The target was the cell division control protein 42 homolog from Gastropoda.

Target sequence: MTLLEQRQHDLTCVVVGDDSVGKTSMLLGYATNRYPTQHVPSVFDNYAGSLKLCGRELHMQIIDTQEYEENPALRHNLYTHTDIFVVCFSVIRPDSLRHVEDLWLPEIRTFAPTTPFILVGAQADLRSSEAITHMLLTAGQRAISSAEGAAVARKVGAASYIETSPEVEKNVRKLINGAIASVLKDKSNESSSCCIL

Starting nanobody, numbered sequentially like the target: QVQLVESGGGLVQAGGSLRLSCAASGRTDSIYSMGWFRQAPGKERDIVAAILLRVDSTYYADSVKGRFTISRDNAKNTVYLQMNSLKPEDTAVYYCNANGYSEGTYVGPLSWGQGTQVTVSS

Backbone model:
């Protein structure tokens, strides 16, 4: 049973990834583009959005799993009712990409093995930071390139790969909604009804 | 890399019991989790129960809590679903699923069994 059954919504999107990947900044950028025109989610709904699919506007709840860290049972139950996952890593944190493969994907695939996901390389604007490049080199690391992120996305079966730069992107919401809509439209075509999703 | 074979389905009267088995072969030491899903005609495939093998943690859908039990036999690389107090609503094809990972690498796509029919008559 999900904590969201008290609210009417058409789609549930769940965001997973390490706490340190800029997930909060990305979601704040998303919400800011919607904040004046949308109901702010309850304590169990982190964010709300609207998504056009097949010419219809669908209400989407976007849930950041960071708030469920202390209660895995609630998080796992949430996964069973998810329509799409957003799996995040930071292009400047190589272990966050490794955790996608060895932590986040195994977890979501246990409870939602057929639900599509997009892979998001967050903080992409920070690849050009000299301070961050130096910090990574001091630790014997380097940033994840767009090509490396895309290759992992293909390897793990992500339906799409996108990169976000909330501090420099004009419209993070359009980028994320566009990727989600495209993935859900493809899934709907496979099941012969676009508007049932 | 992992092959799954389900068994134990059949026809049973309401109130009866069945035990499903899912035998895993291949690279079974890399299995992270195993689960049971079911699909009734015209419906989507829904989770029934899952077990996270490394921490021995279990999950049950609300519709089966208290009636179904998932368990494993490490020596046989087999996961079981004990189904008690069966209802006609439990009629479905039951599928076993496995996910795996290896240190630093997600191992393979989802592995599914072929399914086993469970029919509960009134």
């Amino acid at each position: 049973m999900t904590l969201l059954e008290q609210r009417q919504h058409d789609l549930t999107c769940v965001v997973v990834g390490d706490d340190s990947v800029g997930k909060t900044s990305m979601l704040l950028g998303y919400a800011t583009n919607r904040y004046p025109t949308q109901h702010v989610p309850s304590v169990f709904d982190n964010y709300a959005g609207s998504l056009k699919l097949c010419g219809r506007e669908l209400h989407m709840q976007i849930i950041d799993t960071q708030e469920y860290e202390e209660n895995p049972a609630l998080r796992h139950n949430l996964y069973t009712h998810t329509d799409i996952f957003v799996v995040c890593f930071s292009v400047i944190r190589p272990d966050s990409l490794r955790h996608v493969e060895d932590l986040w994907l195994p977890e979501i695939r246990t409870f939602a093995p057929t639900t599509p996901f997009i892979l998001v390389g967050a903080q992409a604007d920070l690849r050009s930071s000299e301070a961050i490049t130096h910090m990574l080199l001091t630790a014997g690391q380097r940033a994840i390139s767009s090509a490396e992120g895309a290759a992992v996305a293909r390897k793990v079966g992500a339906a799409s790969y996108i990169e976000t730069s909330p501090e420099v992107e004009k419209n993070v919401r359009k980028l994320i909604n566009g990727a989600i809509a495209s993935v859900l439209k493809d899934k709907s075509n496979e099941s012969s009804s676009c508007c049932i999703l | 890399q992992v092959q799954l074979v389900e068994s134990g389905g059949g026809l049973v009267q309401a109130g009866g019991s069945l035990r499903l088995s899912c035998a895993a072969s291949g690279r079974t030491d890399s299995i992270y989790s195993m689960g049971w899903f079911r699909q009734a005609p015209g419906k989507e495939r829904d989770i029934v129960a899952a077990i996270l093998l490394r921490v021995d943690s279990t999950y049950y859908a609300d519709s089966v809590k208290g009636r179904f039990t998932i368990s494993r036999d490490n020596a046989k690389n087999t996961v079981y679903l004990q189904m008690n107090s069966l209802k006609p609503e439990d009629t479905a094809v039951y599928y076993c699923n496995a996910n795996g990972y290896s240190e630093g690498t997600y191992v393979g796509p989802l592995s599914w069994g072929q399914g086993t029919q469970v029919t509960v008559s009134s």

All structures and binding effects described here came from computation rather than measurement.

## Design 1: D29S

The edit D29S replaced a CDR1 aspartate that had no steady contact with the target. Predicted affinity was essentially unchanged. Ser29 made no lasting contact either, suggesting that this position lay outside the interface, and the starting design remained the running best.

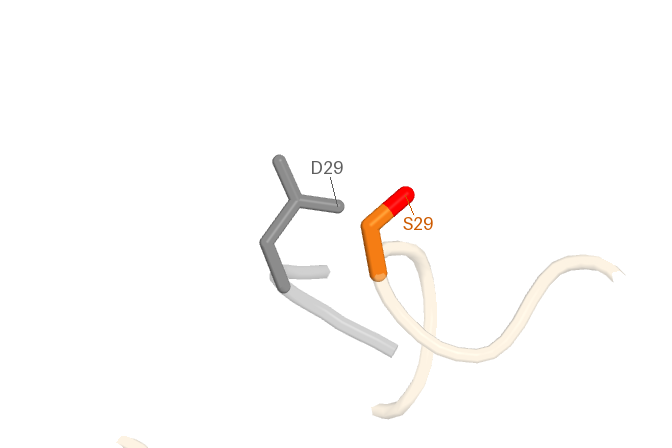
Close-up of D29S, with the old side chain gray and the new one orange; target residues, blue elsewhere, are too distant to be drawn. Throughout, dashed lines are the polar contacts of just the one model drawn; a bond that most other predictions lack is treated as absent in the text.

## Design 2: L52F and L110Y

Leu52, in CDR2, lay against target Thr110, whereas the nanobody's own Leu110, in CDR3, had no stable partner. Together, L52F and L110Y were predicted to diminish binding and were dropped. The complex could not be modelled reliably, so neither aromatic ring could be singled out as the cause.

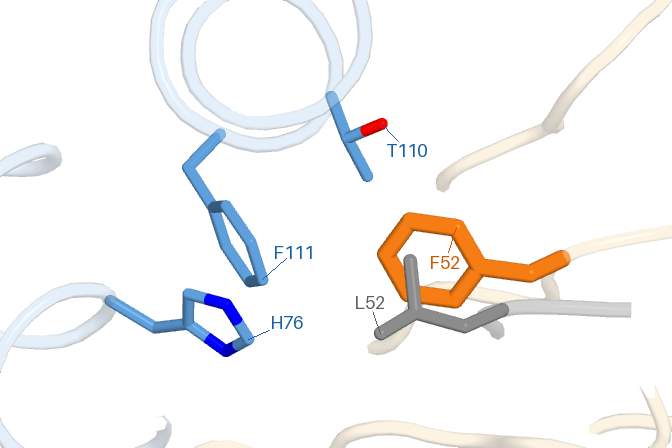
L52F with target His76, Thr110 and Phe111.

## Design 3: Y59W

Y59W altered a CDR2 tyrosine that hydrogen-bonded to target Asn77 and rested against Asn77, Thr80 and Phe111. Predicted affinity was far higher, and this design became the running best.

Trp59 kept the same partners and still hydrogen-bonded to Asn77, although the nanobody's Asn99 lost its hydrogen bond to the backbone of target Arg109. The contacts alone did not explain the gain. Plausibly, the broader indole covered this partly hydrophobic helical surface more fully while still offering a hydrogen-bond donor.

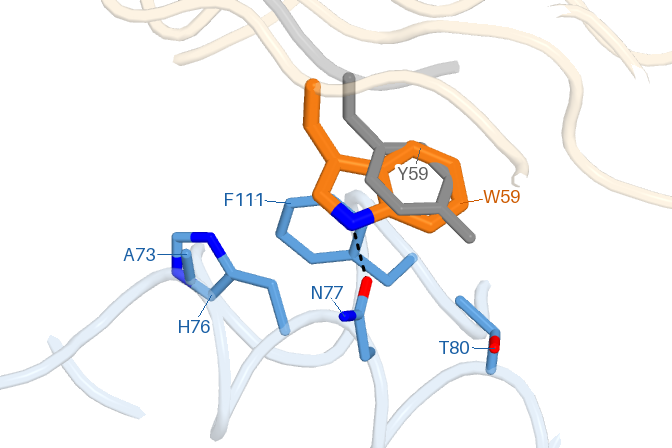
Y59W with target Ala73, His76, Asn77, Thr80 and Phe111.

## Design 4: N99V and Y106W

Both edits fell in CDR3, where Asn99 touched target Arg109 and Tyr106 lay across target Leu105, Pro106 and Arg109. The result was a better predicted binder, and both were carried into the running best.

Val99 met target Pro106 as well as Arg109, while Trp106 contacted Leu105, Arg109 and Val156. The nanobody's Tyr32 also reached target Glu107. Improved nonpolar packing was a likely reason, but this comparison could not divide the credit between the edits.

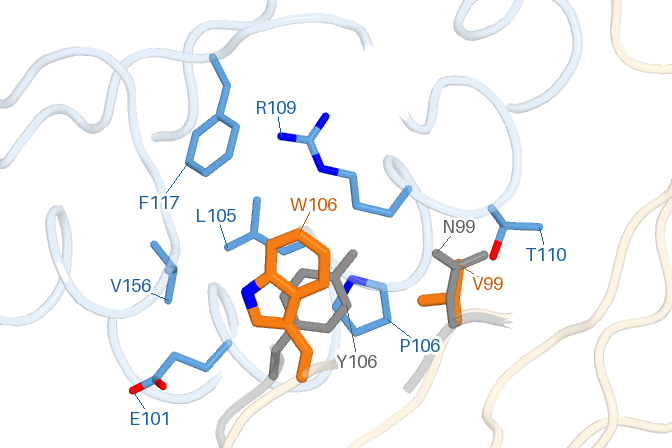
Y106W and N99V with target Glu101, Leu105, Pro106, Arg109, Thr110, Phe117 and Val156.

## Design 5: Y32R

In CDR1, Tyr32 leaned on target Pro106 and Glu107. Replacing it with arginine was predicted to diminish binding sharply, so tyrosine stayed. Arg32 found no steady partner despite the nearby glutamate, and the nanobody's Tyr101 lost touch with Pro106. A flat ring probably suited the proline surface better than a flexible, charged chain.

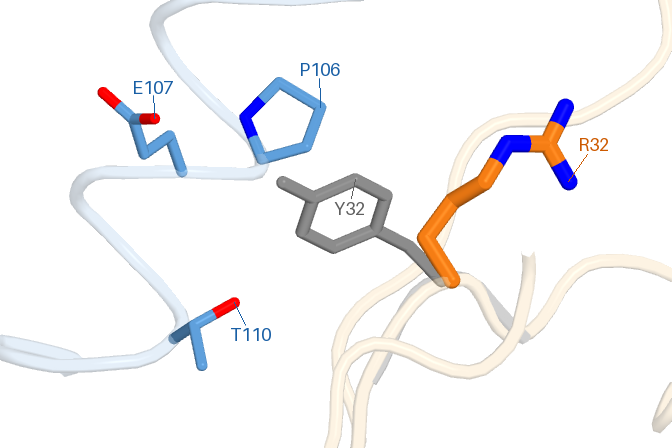
Y32R with target Pro106, Glu107 and Thr110.

## Design 6: Y101I and W106M

These edits removed two CDR3 aromatics: Tyr101, which contacted target Asp102 and Pro106, and Trp106, which contacted Leu105, Arg109 and Val156. Predicted affinity hardly moved, and the running best stood. Ile101 retained only Pro106, and Met106 made no persistent contact. Neither ring therefore seemed essential, although offsetting effects could not be excluded.

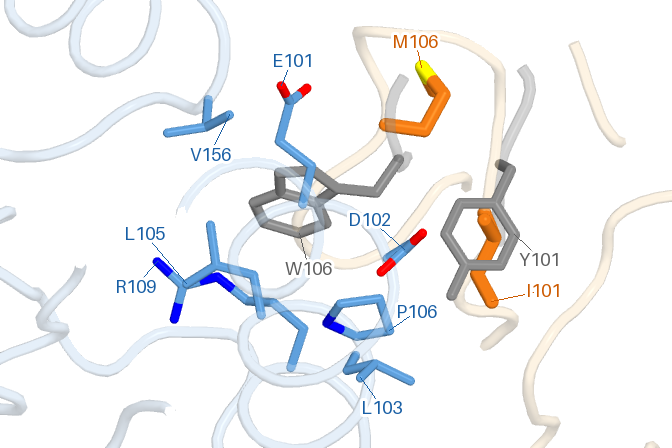
W106M and Y101I with target residues including Asp102, Leu105, Pro106, Arg109 and Val156.

## Design 7: L52Y and W106Y

Tyrosine replaced both Leu52, the partner of target Thr110, and Trp106, which sat against target Leu105, Arg109 and Val156. This design was a poorer predicted binder and was set aside.

Tyr52 left Thr110 for His76 and Phe111, forming a hydrogen bond to the histidine, and Tyr106 touched Leu105 and Pro106. Elsewhere, the nanobody's Tyr32 lost target Glu107 and its Tyr101 lost target Pro106. The interface appeared to have shifted, but either edit could have been responsible.

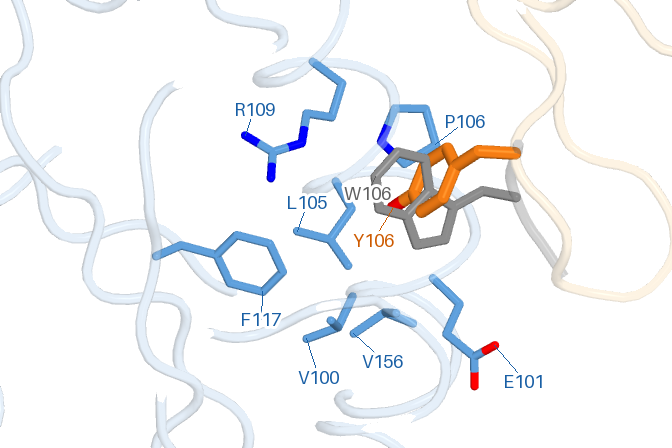
W106Y with target residues including Glu101, Leu105, Pro106, Arg109 and Val156.

## Design 8: L52Y and G104T

Here L52Y, at the contact with target Thr110, was paired with an edit to Gly104, a CDR3 residue that only grazed target Glu101 and Lys155. Predicted affinity was much lower, and neither edit was kept. No dependable binding pose emerged. A branched threonine may have restricted a loop that needed glycine's flexibility, but G104T was never tested alone.

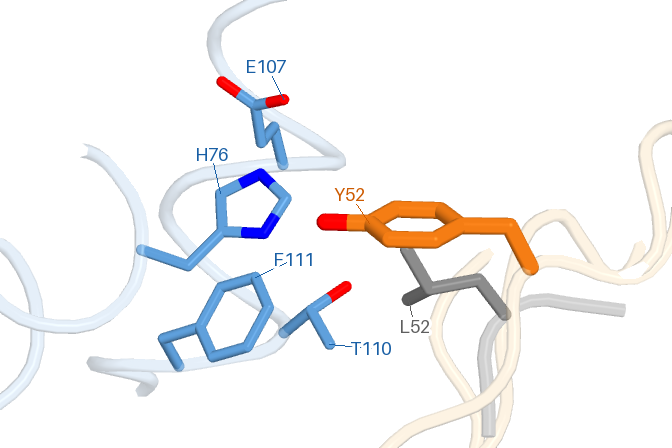
L52Y with target His76, Glu107, Thr110 and Phe111.

## Design 9: L52V and W59Y

L52V shortened the side chain facing target Thr110, while W59Y restored tyrosine at the position contacting target Asn77, Thr80 and Phe111. The pair was predicted to diminish binding greatly and was rejected.

Val52 lost steady contact with the target, and the nanobody's Tyr101 parted from Pro106. Tyr59 kept the tryptophan's partners, including the hydrogen bond, and added His76. Given Design 3, losing the indole probably contributed, and valine may also have been too short to reach Thr110.

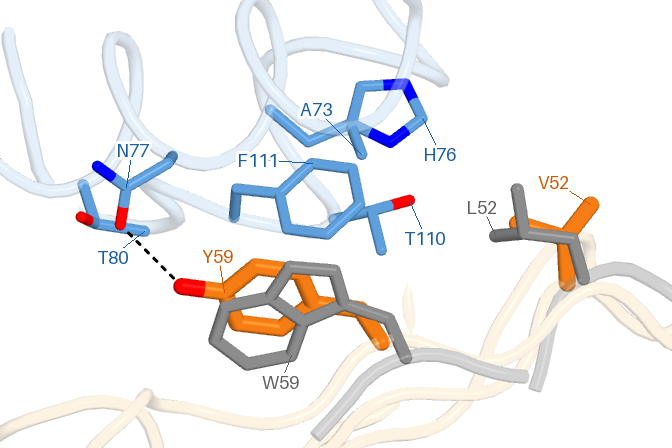
W59Y and L52V with target Ala73, His76, Asn77, Thr80, Thr110 and Phe111.

## Design 10: W106Y

On its own, W106Y reverted the residue lying against target Leu105, Arg109 and Val156. Predicted affinity stayed about level, and the running best kept Trp106.

Tyr106 held those partners, added Glu101 and Pro106, and formed a hydrogen bond to Arg109 and a backbone-to-backbone one with Glu101. These extra contacts brought no evident benefit. The result pointed to N99V as the useful edit in Design 4, and to L52Y as the costly one in Design 7.

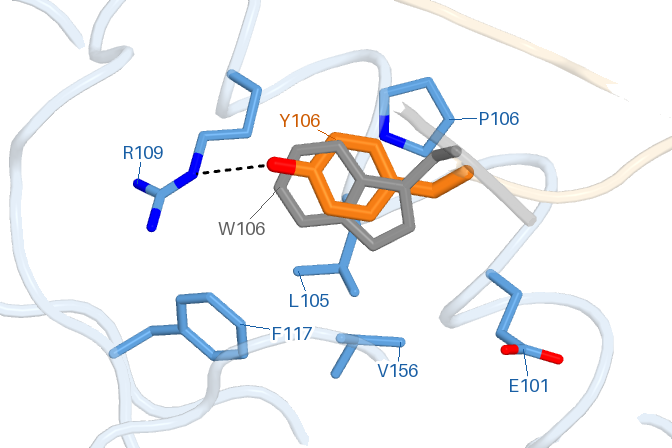
W106Y with target Glu101, Leu105, Pro106, Arg109, Phe117 and Val156.

## Design 11: V99N

V99N returned asparagine to the position where valine nestled against target Pro106 and Arg109. Predicted affinity was lower, so Val99 was retained. Asn99 touched Arg109 and hydrogen-bonded to its backbone, but neither it nor the nanobody's Tyr101 contacted Pro106. Nonpolar packing by valine was apparently worth more than that hydrogen bond.

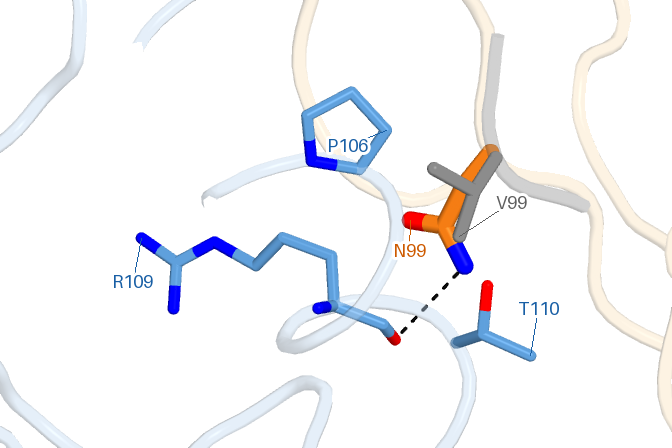
V99N with target Pro106, Arg109 and Thr110.

## Design 12: V99Y

The same valine, beside target Pro106 and Arg109, was next exchanged for tyrosine. This gave a much poorer predicted binder, which was discarded. Tyr99 missed Pro106 and lay against Arg109, Thr110 and Pro113, while the nanobody's Tyr101 picked up target Glu101. The ring was probably too large for the space valine occupied, suggesting that this site needed a compact side chain as well as a nonpolar one.

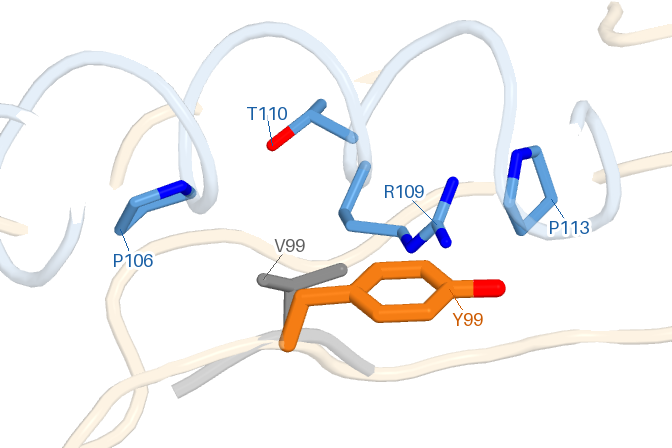
V99Y with target Pro106, Arg109, Thr110 and Pro113.

## Design 13: L52Y

This design tested L52Y alone, replacing the leucine that rested on target Thr110. The edit was predicted to diminish binding and was not adopted. As in Design 7, Tyr52 contacted His76 and Phe111 and hydrogen-bonded to His76, while the nanobody's Tyr32 lost Glu107. The new interactions seemingly did not make up for leucine's fit against Thr110.

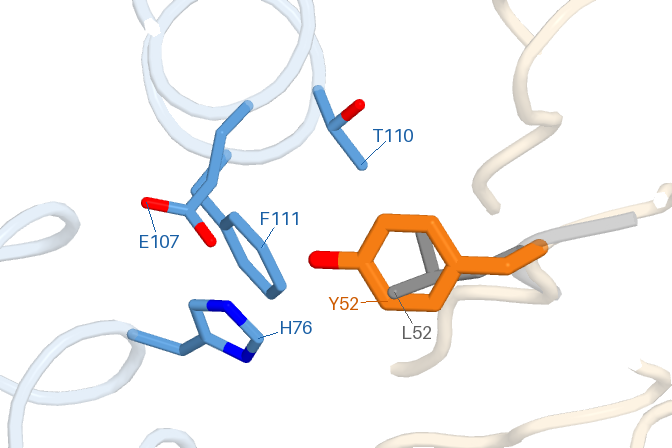
L52Y with target His76, Glu107, Thr110 and Phe111.

## Design 14: Y32F and S33V

Each of these CDR1 edits removed a hydroxyl group. Tyr32 had contacted target Pro106 and Glu107, and Ser33 had touched and hydrogen-bonded to target Thr110. Predicted affinity was far lower, and the running best was unchanged. No reliable pose was obtained. Valine's inability to form the serine's side-chain hydrogen bond was one plausible cause, but the effects of the edits could not be separated.

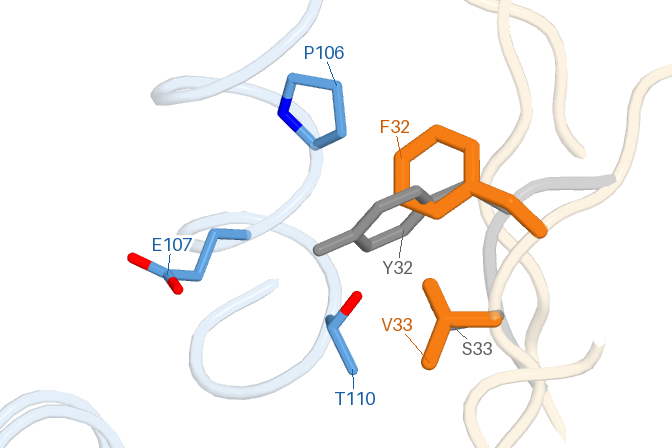
Y32F and S33V laid onto the earlier design's pose, with target Pro106, Glu107 and Thr110.

## Design 15: A50L and Y101I

A50L enlarged a CDR2 alanine that abutted target Phe111, and Y101I replaced the ring touching target Asp102 and Pro106. The combination was a far poorer predicted binder and was abandoned. Its position on the target could not be assigned with confidence. Because Y101I had been tolerated in Design 6, crowding of Phe111 by Leu50 was the likelier, though unproven, explanation.

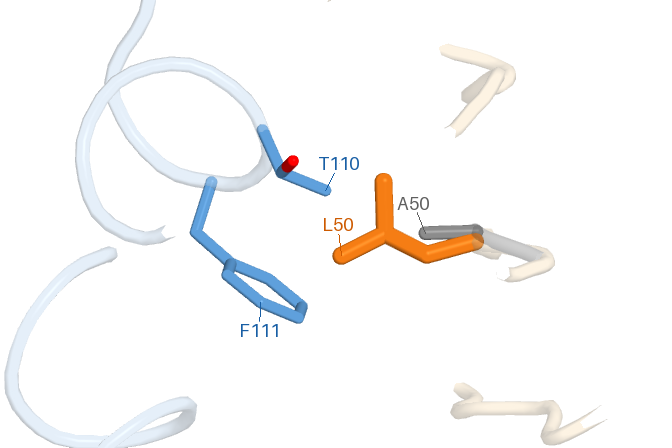
A50L laid onto the earlier design's pose, with target Thr110 and Phe111.

## Design 16: W106K

W106K put a positive charge in place of the indole contacting target Leu105, Arg109 and Val156. It was predicted to leave binding much as before and was not carried forward. Lys106 had no steady partner, and the nanobody's Tyr101 lost target Pro106 while its Leu110 gained target Pro113. The tryptophan's contacts again appeared dispensable.

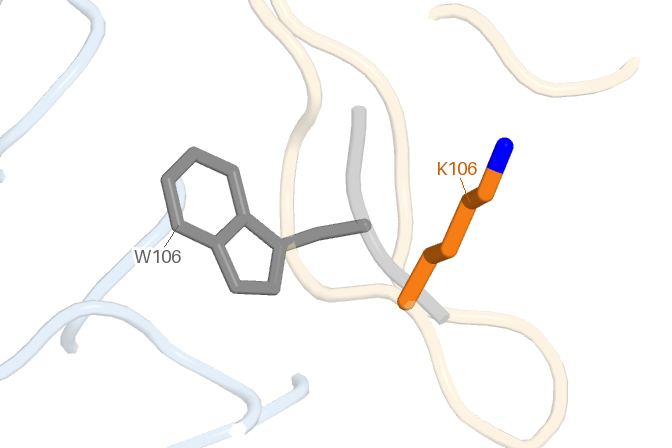
W106K, with the old binder laid onto the new pose and no target residue near enough to be drawn.

## Design 17: W106E

W106E introduced a negative charge at the same site, next to target Leu105, Arg109 and Val156. Predicted affinity was similar to that of the running best, which was retained. Glu106 merely brushed target Lys155. Tolerance of either charge suggested a peripheral position whose side chain could turn toward solvent.

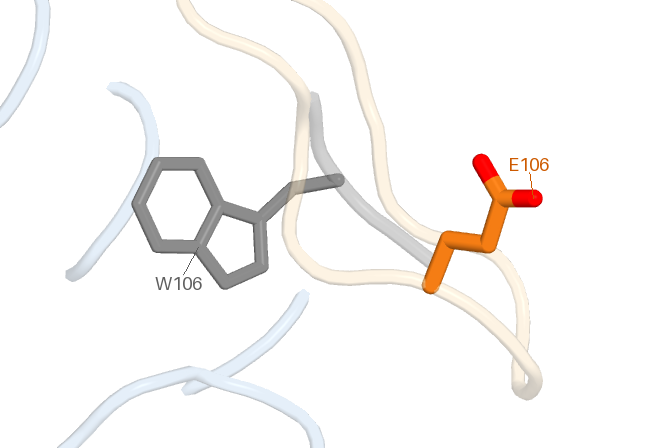
W106E, with the old binder laid onto the new pose and no target residue within drawing range.

## What the predictions favored

The best design overall was Design 4, carrying Y59W, N99V and Y106W. It was a far better predicted binder than the starting nanobody, although its modelled interface was only moderately confident.

Final sequence: QVQLVESGGGLVQAGGSLRLSCAASGRTDSIYSMGWFRQAPGKERDIVAAILLRVDSTWYADSVKGRFTISRDNAKNTVYLQMNSLKPEDTAVYYCNAVGYSEGTWVGPLSWGQGTQVTVSS

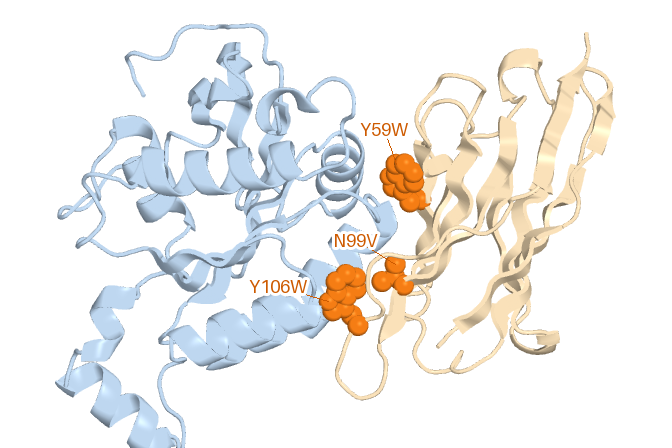
The whole final complex, with the target pale blue, the binder pale orange and side chains that differ from the start as orange spheres.

The predictions favored close packing on the target's helical surface around Asn77, Thr80 and Pro106 to Phe111. The clearest preferences were for tryptophan at nanobody position 59, a broad ring able to hydrogen-bond to target Asn77, and for compact, nonpolar valine at 99, against target Pro106 and Arg109. They also supported keeping aromatic Tyr32 beside target Pro106 and aliphatic Leu52 on target Thr110. Evidence for keeping the hydrogen-bonding Ser33, the small Ala50 and the flexible Gly104 was weaker, coming only from paired edits. Framework residues Phe37 and Trp112 met target Pro113, and Ile47 met Thr80 and Phe111, but none was varied.

Nanobody position 106 accepted aromatic, aliphatic and charged side chains, and positions 29 and 101 also appeared tolerant. The predictions disfavored arginine at 32, tyrosine at 52, and asparagine or tyrosine at 99. At both 52 and 99, a well-fitted nonpolar side chain was preferred to one that added a hydrogen bond.